The target is a DUF3572 family protein from Martelella, possibly a single domain of it. Its binding site is mostly helical, with a few loop residues, and the binder is a nanobody.

Target sequence: MQHFQKETEKTAPDEDLAIAILVWLSNEPDMLNRFCALSGVEAGQLRALTEDPGFERAMIGFIAGHEPTLMAFCNDNGIAPETISRAWQKLEYGEGSGR

Starting nanobody: QVQLVESGGGLVQAGGSLRLSCTASGYTSALFIMAWYRQAPGKERELVAAINIFGRTDYADSVKGRFTISRDNTKNTVSLQMDSLKPEDTAVYYCNAKRNSGWSDDFADFWGQGTQVTVSS

Folding the sequences together gives this model.
Amino acid sequence: MQHFQKETEKTAPDEDLAIAILVWLSNEPDMLNRFCALSGVEAGQLRALTEDPGFERAMIGFIAGHEPTLMAFCNDNGIAPETISRAWQKLEYGEGSGR
Amino acid sequence: QVQLVESGGGLVQAGGSLRLSCTASGYTSALFIMAWYRQAPGKERELVAAINIFGRTDYADSVKGRFTISRDNTKNTVSLQMDSLKPEDTAVYYCNAKRNSGWSDDFADFWGQGTQVTVSS
Repeated sequence: MQHFQKETEKTAPDEDLAIAILVWLSNEPDMLNRFCALSGVEAGQLRALTEDPGFERAMIGFIAGHEPTLMAFCNDNGIAPETISRAWQKLEYGEGSGR
Repeated sequence: QVQLVESGGGLVQAGGSLRLSCTASGYTSALFIMAWYRQAPGKERELVAAINIFGRTDYADSVKGRFTISRDNTKNTVSLQMDSLKPEDTAVYYCNAKRNSGWSDDFADFWGQGTQVTVSS
């Protein structure tokens, strides 16, 4: 699987997905407000979140944990909801661990 | 669904230390905020400390500088290190976790059963 091997370079697909979610949030005021209310993060702090150790988990978990948000993001970005589910399960289990 | 299991409570002399621990299981989405609350007899439950998924913390004024909340994202464990304990810290301490709630516009809240902390003078 050539695609599989090329995409196994670290966590690049999950990081790219998390960044896509952040960009989407920055252009979706209602979803951004919901994220800020849930996380306690202020809108002016969004860009700095990419440097936080919980960034991927927060972005992917926010989308995965709320069906209307999941469908809106996936619809706007042409992504299958199963891609989000797999990314979240990977973060829960950790690589090489059966949590 | 979400189950919170607390440990580490007990009896301690004033000036002593305790470490509370809480582990979350049975969740299907991220736990965005984990927190410790406490309730002393005859009082309302109050926030002691909270930590969000990014590791940013908030503390009640009465515990700042004495208590430290921390979080292990790989185990979804939240801990409360309680130093320089005072009799006024005597309470039942409750673990709390908050997540997105499926189809609802509300957020889901989960609570542990509580662990007793007693500080004798």

The site includes a hydrophobic surface around target F35, L38, V41, L49, A58 and F62, along with target R34, D52, E67 and W88. Residues not marked as the target's belong to the binder, and numbering runs sequentially along each chain. All structures, and all verdicts on whether a mutation helps binding, come from computation rather than measurement. Each variant is made from the parent, the best design so far, and compared with it.

Problem. What do I53V and F107Y do to the starting design?

Solution. Predicted affinity is much lower, so the parent stays. In it, I53 in CDR2 rests on target R57 and A58, and F107 in CDR3 on target R34, A37 and L38. The variant cannot be placed reliably, so contacts cannot show whether the lost methyl or the added hydroxyl matters more.

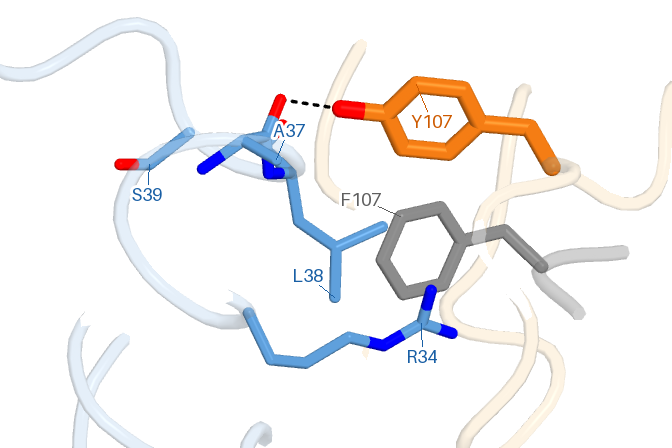
F107Y beside target R34, A37, L38 and S39, with the old side chain gray, the new one orange and target residues blue. Only one of the repeated predictions is pictured each time, with dashes for its possible hydrogen bonds; the text goes by what most predictions agree on, which may be fewer bonds.

Problem. How does A30I with F107R fare?

Solution. This variant has much lower predicted affinity and is dropped. No dependable complex emerges. Isoleucine may crowd the spot where the small CDR1 residue A30 meets target G61 and W88, or arginine may be repelled by target R34.

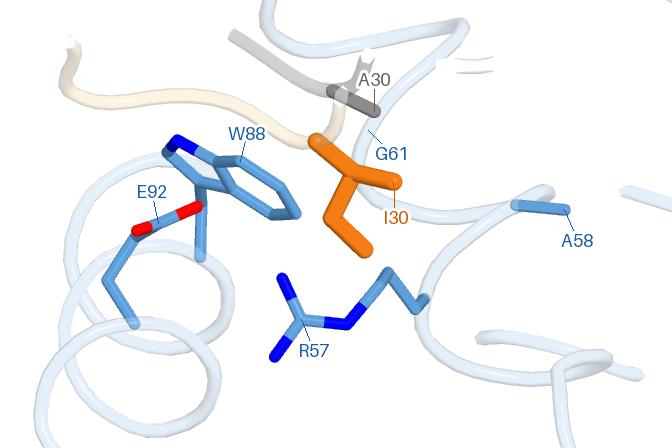
A30I, laid onto the parent's pose, near target R57, G61 and W88.

Problem. What follows from T28I and R99G?

Solution. Predicted affinity is higher, and this becomes the parent. The backbone hydrogen bond from T28 to target W88 gives way to a light touch on target W88 and E92. Position 99 only grazes target L38 before and after, while N100 stops packing there. These contacts do not explain the gain.

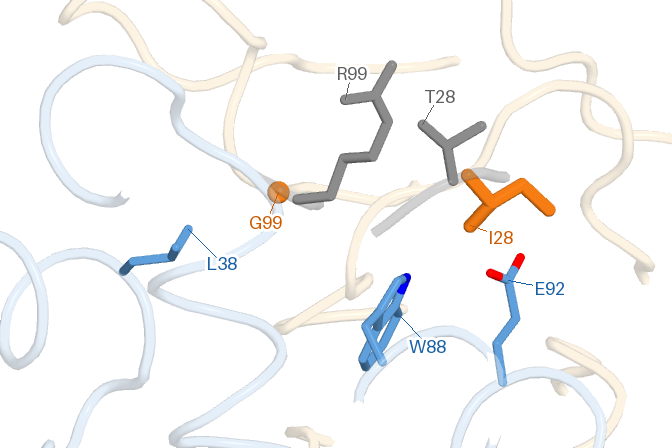
T28I and R99G with target L38, W88 and E92.

Problem. How do S104N and D106I in CDR3 compare?

Solution. Predicted affinity is about the same, so neither is kept. N104 loses serine's backbone hydrogen bond to target H66, and position 106 still just brushes target R34. Elsewhere, Y27 gains a bond to target E92 and G102 loses one to target E67.

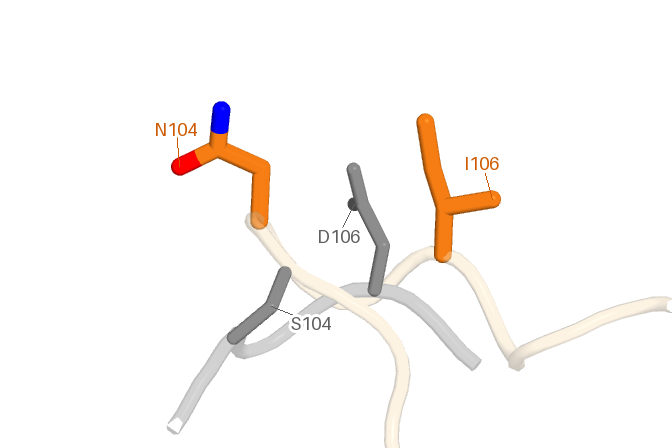
S104N and D106I, with the parent laid onto the new pose and no target residue close enough to draw.

Problem. What about S104R and D106H?

Solution. Predicted affinity is essentially unchanged, and the parent stands. Both new residues hydrogen-bond to target R34 through their backbones, replacing a bond to target H66 and a faint contact. Neither side chain appears to grip the target, which may explain the tolerance here.

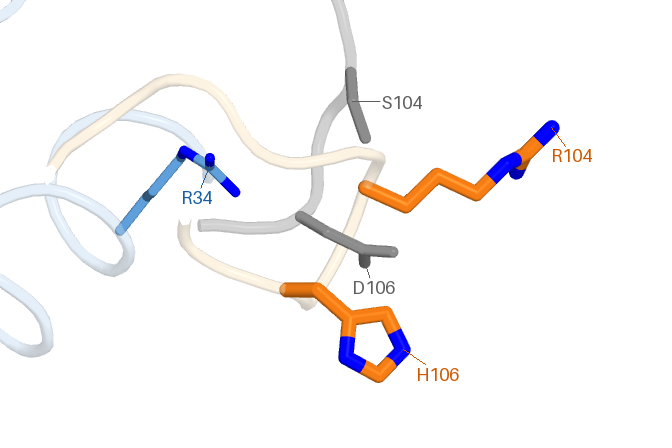
S104R and D106H near target R34, with the parent laid onto the new pose.

Problem. What is the effect of I28V and D105E?

Solution. The variant roughly matches the parent in predicted affinity and is not adopted. Valine, like isoleucine, skims target W88 and E92. The longer E105 keeps its backbone bond to target R34 and swaps a hydrogen bond to target H66 for a salt bridge with target R34, plausibly an even trade.

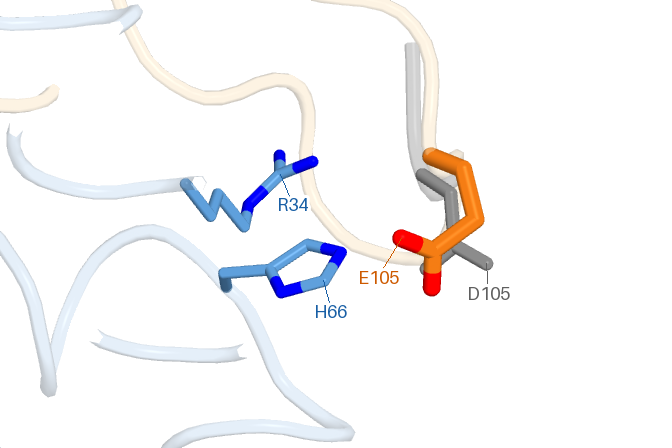
D105E with target R34 and H66.

Problem. How does the design respond to S29R and G99R?

Solution. Predicted affinity is lower, and both are discarded. Where S29 hardly met the target, R29 bonds to the backbone of target A64 and lies against target G65. Position 99 still only grazes target L38. The added contacts do not explain the loss. Glycine may suit the CDR3 loop at 99, but that change is not isolated.

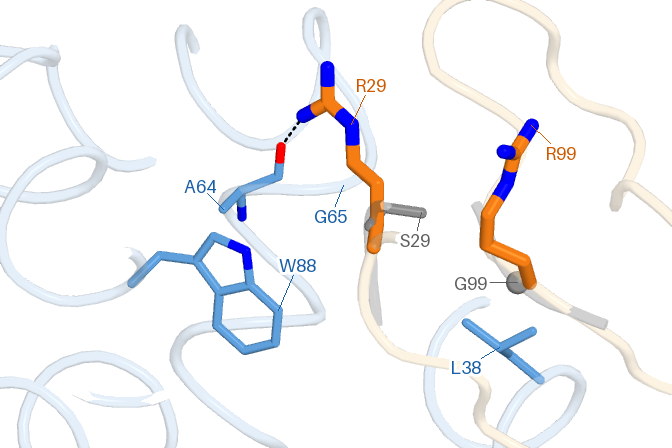
S29R and G99R with target L38, A64, G65 and W88.

Problem. What happens with S29Y and F32T in CDR1?

Solution. The pair gives lower predicted affinity, so the parent remains. F32 spans target L38, S39, A58, G61 and F62, whereas threonine reaches only the first, and the binder shifts. Tyrosine's new packing against target G65 probably cannot replace that central ring.

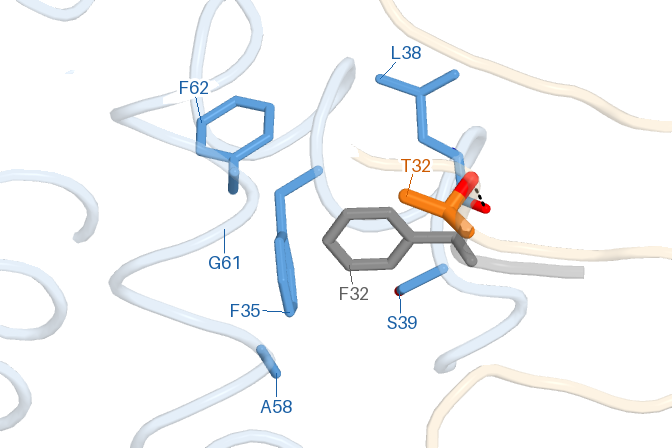
F32T among target F35, L38, S39, A58, G61 and F62.

Problem. Where do K98Q and G99F leave the design?

Solution. Its predicted affinity is lower, and neither is retained. Q98 loses lysine's slight contact with target L38, which F99 hardly reaches despite its size. N100 and W103 lose packing against target G65 and P68 respectively, suggesting a disturbed CDR3.

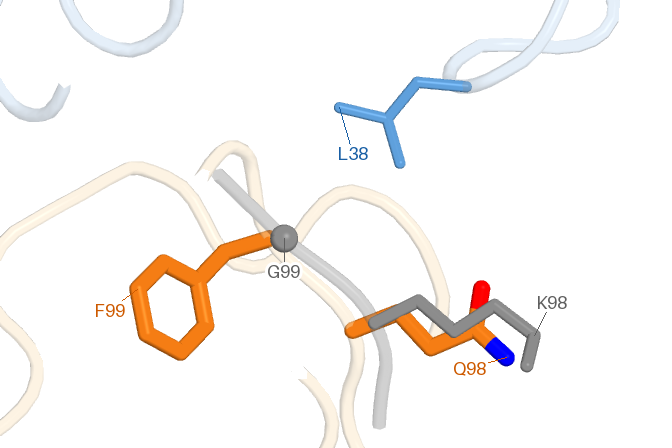
K98Q and G99F beside target L38.

Problem. What comes of I28N and G102H?

Solution. Predicted affinity is higher, and both pass into a new parent. N28 restores the backbone bond to target W88. H102 loses glycine's backbone bond to target G65 but keeps the one to target E67, adding packing and another hydrogen bond to that glutamate. Either mutation could be responsible.

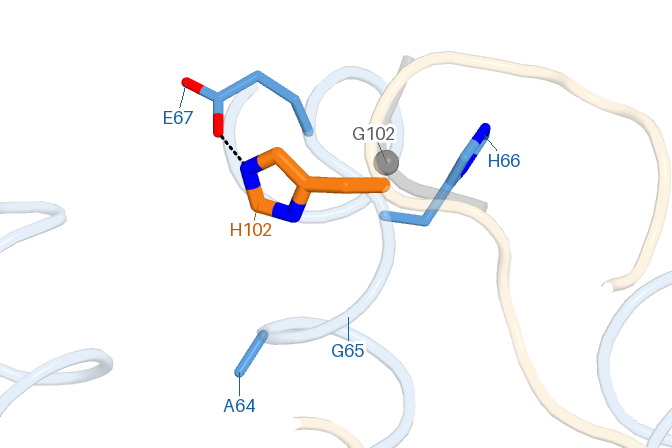
G102H with target A64, G65, H66 and E67.

Problem. How do F54W and W103N perform?

Solution. Predicted affinity is far lower, leaving the parent in place. F54 in CDR2 nestles among target F35, V41, L49, D52, G54, F55 and A58. Tryptophan loses target F35, while the N52 bond to target S39 and the R56 salt bridge to target D52 disappear, as if the larger ring displaced the loop. N103 also gives up packing against target E67.

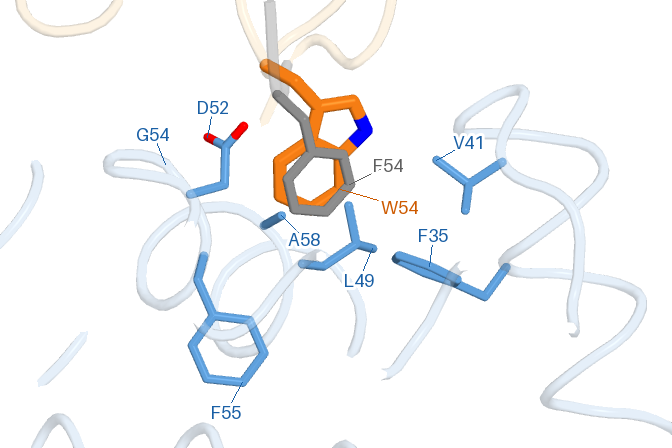
F54W among target F35, V41, L49, D52, F55 and A58.

Problem. What if F54W is paired with S101P?

Solution. Predicted affinity is again far lower, and the variant is dropped without a trustworthy pose. S101 only skirts target G65 and H66, though proline could strain its loop. Two losses sharing F54W cast suspicion on tryptophan without isolating it.

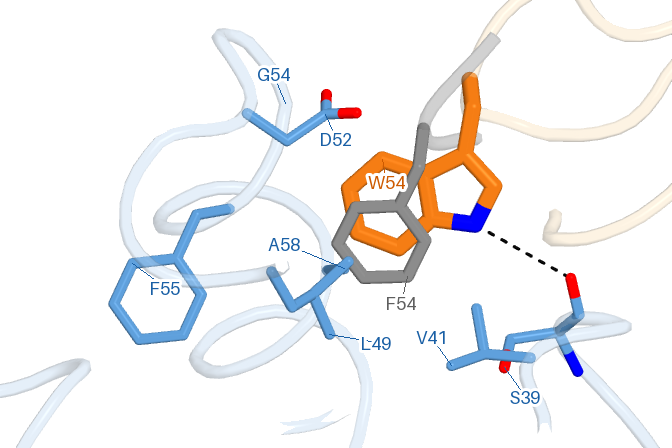
F54W near target S39, V41, L49, D52, F55 and A58.

Problem. What results from S29T and F107Y?

Solution. The result is much lower predicted affinity, and the parent is kept. No reliable structure is available to inspect. Since S29 is peripheral and both F107Y variants fare badly, a hydroxyl may be unwelcome near target A37 and L38.

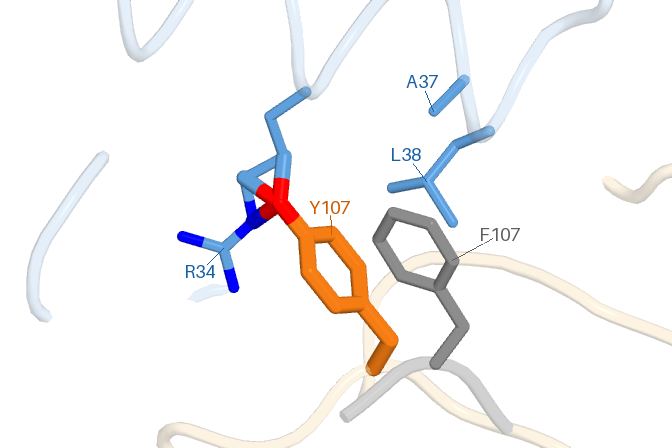
F107Y with target R34, A37 and L38.

Problem. How do I53L and F54G affect binding?

Solution. They make predicted affinity much lower and are set aside. L53 trades target R57 for packing and a backbone bond with target S39, while the binder's G54 scarcely reaches target V41. Emptying the hydrophobic pocket is the likeliest cost.

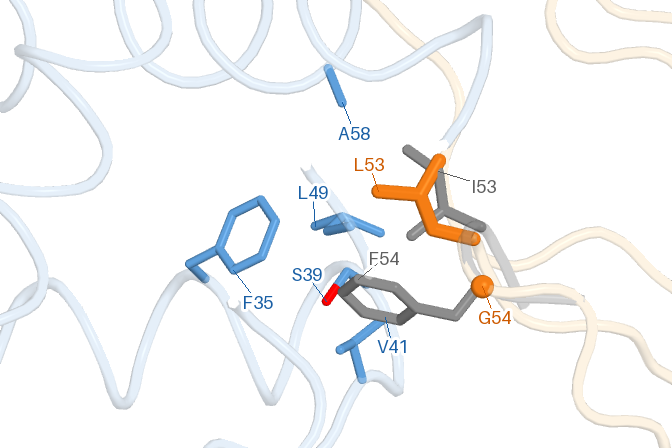
I53L and F54G near target F35, S39, V41, L49 and A58, with the parent laid onto the new pose.

Problem. What do N100Q and H102Y change?

Solution. Predicted affinity is higher, making this the parent. One methylene longer, Q100 keeps hydrogen bonds to target R34 and the target F62 backbone and adds one to the target G61 backbone. It also exchanges packing against target H66 for target L38. Y102 loses histidine's side-chain bond but keeps the backbone one and spreads across target G65, H66 and E67. Longer reach and broader packing may both contribute.

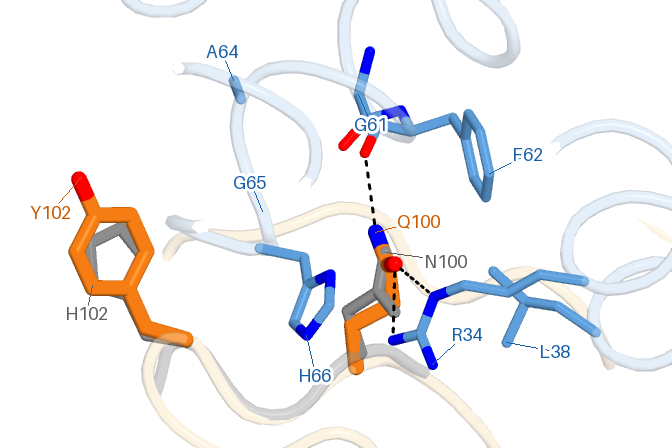
N100Q and H102Y with target R34, L38, G61, F62, G65 and H66.

Problem. How does I53S with S101T compare?

Solution. Its predicted affinity is lower, so it is not carried forward. S53 loses isoleucine's hold on target R57 and A58, and framework N73 also leaves target R57. T101 remains as marginal as serine, so the lost nonpolar packing is the more plausible cause.

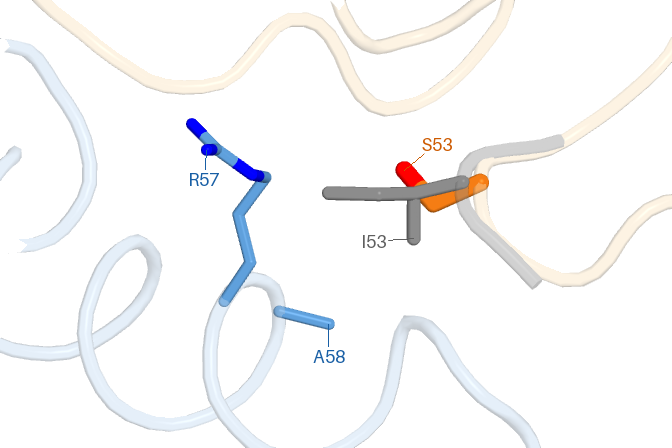
I53S beside target R57 and A58.

Problem. What is the outcome of S29T and F32L?

Solution. Predicted affinity is much lower, and the parent holds. T29 stays peripheral. L32 retains target L38, S39 and A58 but misses target G61 and F62, and Q100 loses its bond to target G61. Hydrophobicity without the ring's shape seems insufficient, although S29T may share the blame.

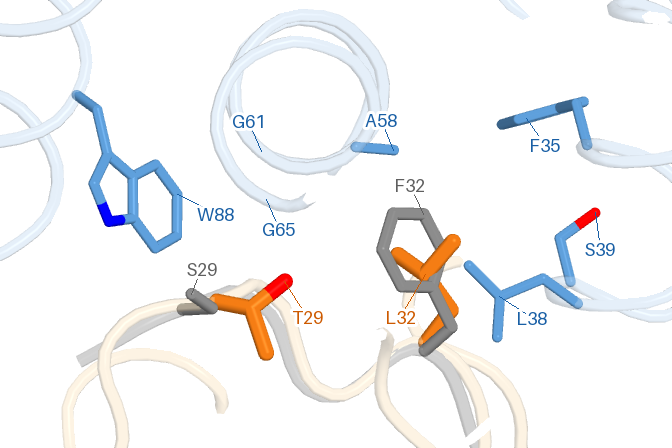
S29T and F32L with target L38, S39, A58, G61, G65 and W88.

Problem. What do N28F and A30M bring?

Solution. They bring lower predicted affinity and are left behind. F28 preserves the backbone bond to target W88. M30 adds target R57 and A58 to alanine's contacts, but F32 loses target A58 and G61, and I53 loses target R57. Methionine appears to take space from its neighbours.

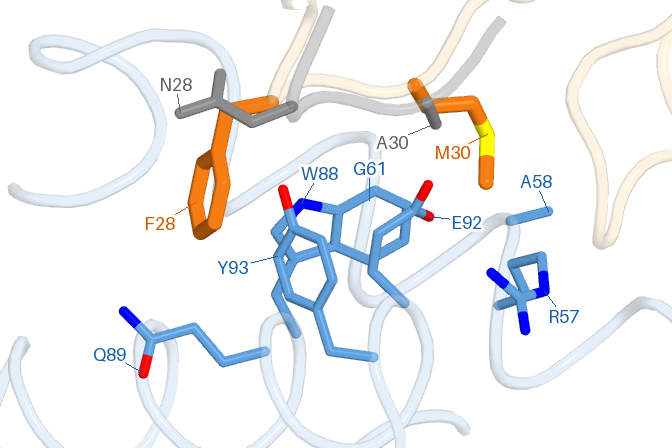
N28F and A30M with target R57, A58, G61, W88 and E92.

Problem. How does S29F with R56S turn out?

Solution. Predicted affinity is far lower, and the parent is unchanged. Neither new residue holds a lasting contact, and the R56 salt bridge to target D52 is gone. CDR1 also seems to rearrange: L31 gains contacts, but N28 and A30 lose target W88, and F32 loses target L38. Either disruption could matter.

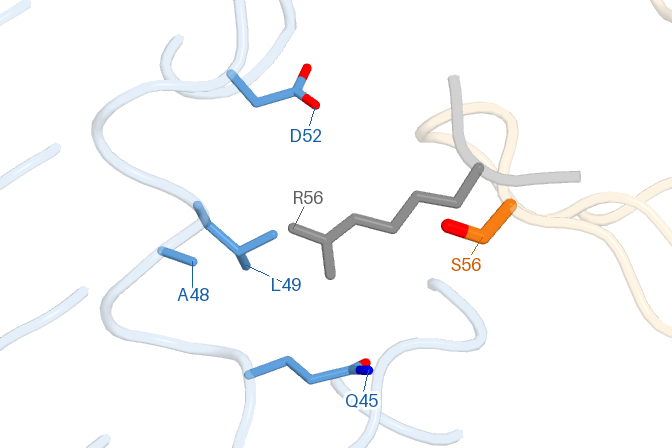
R56S with target Q45, A48, L49 and D52.

The best design carries T28N, R99G, N100Q and G102Y relative to the start. Its predicted affinity is much higher than the starting design's, and its interface is modelled with confidence.

Final nanobody: QVQLVESGGGLVQAGGSLRLSCTASGYNSALFIMAWYRQAPGKERELVAAINIFGRTDYADSVKGRFTISRDNTKNTVSLQMDSLKPEDTAVYYCNAKGQSYWSDDFADFWGQGTQVTVSS

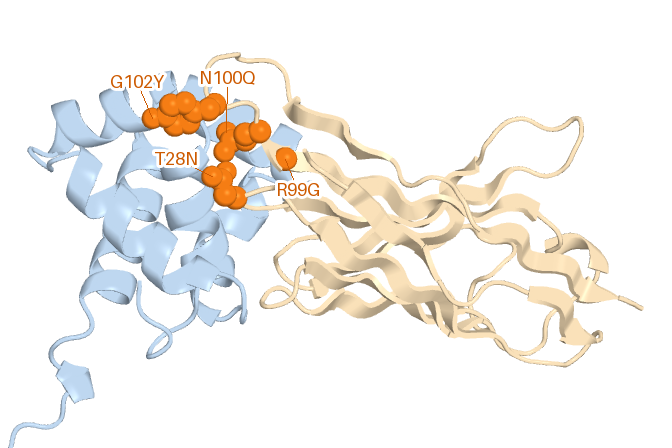
The final complex, with the target pale blue, the binder pale orange and side chains that differ from the start as orange spheres.

Because the mutations come in pairs, what this target wants at each position is an inference. The predictions favor three phenylalanines: F32 between target L38 and F62, F54 in the pocket by target V41 and L49, and F107 against target R34, A37 and L38. Around them, they favor a small A30, a nonpolar I53 and a positive R56 facing target D52. In CDR3 they favor glycine at 99, glutamine at 100 to reach the target's backbone, and an aromatic residue at 102 along target G65 to E67. Positions 28 and 104 to 106 appear more permissive. The predictions argue against resizing or adding polarity to the three phenylalanines, removing the salt bridge, or adding bulk at 29 and 30, even when that creates new contacts.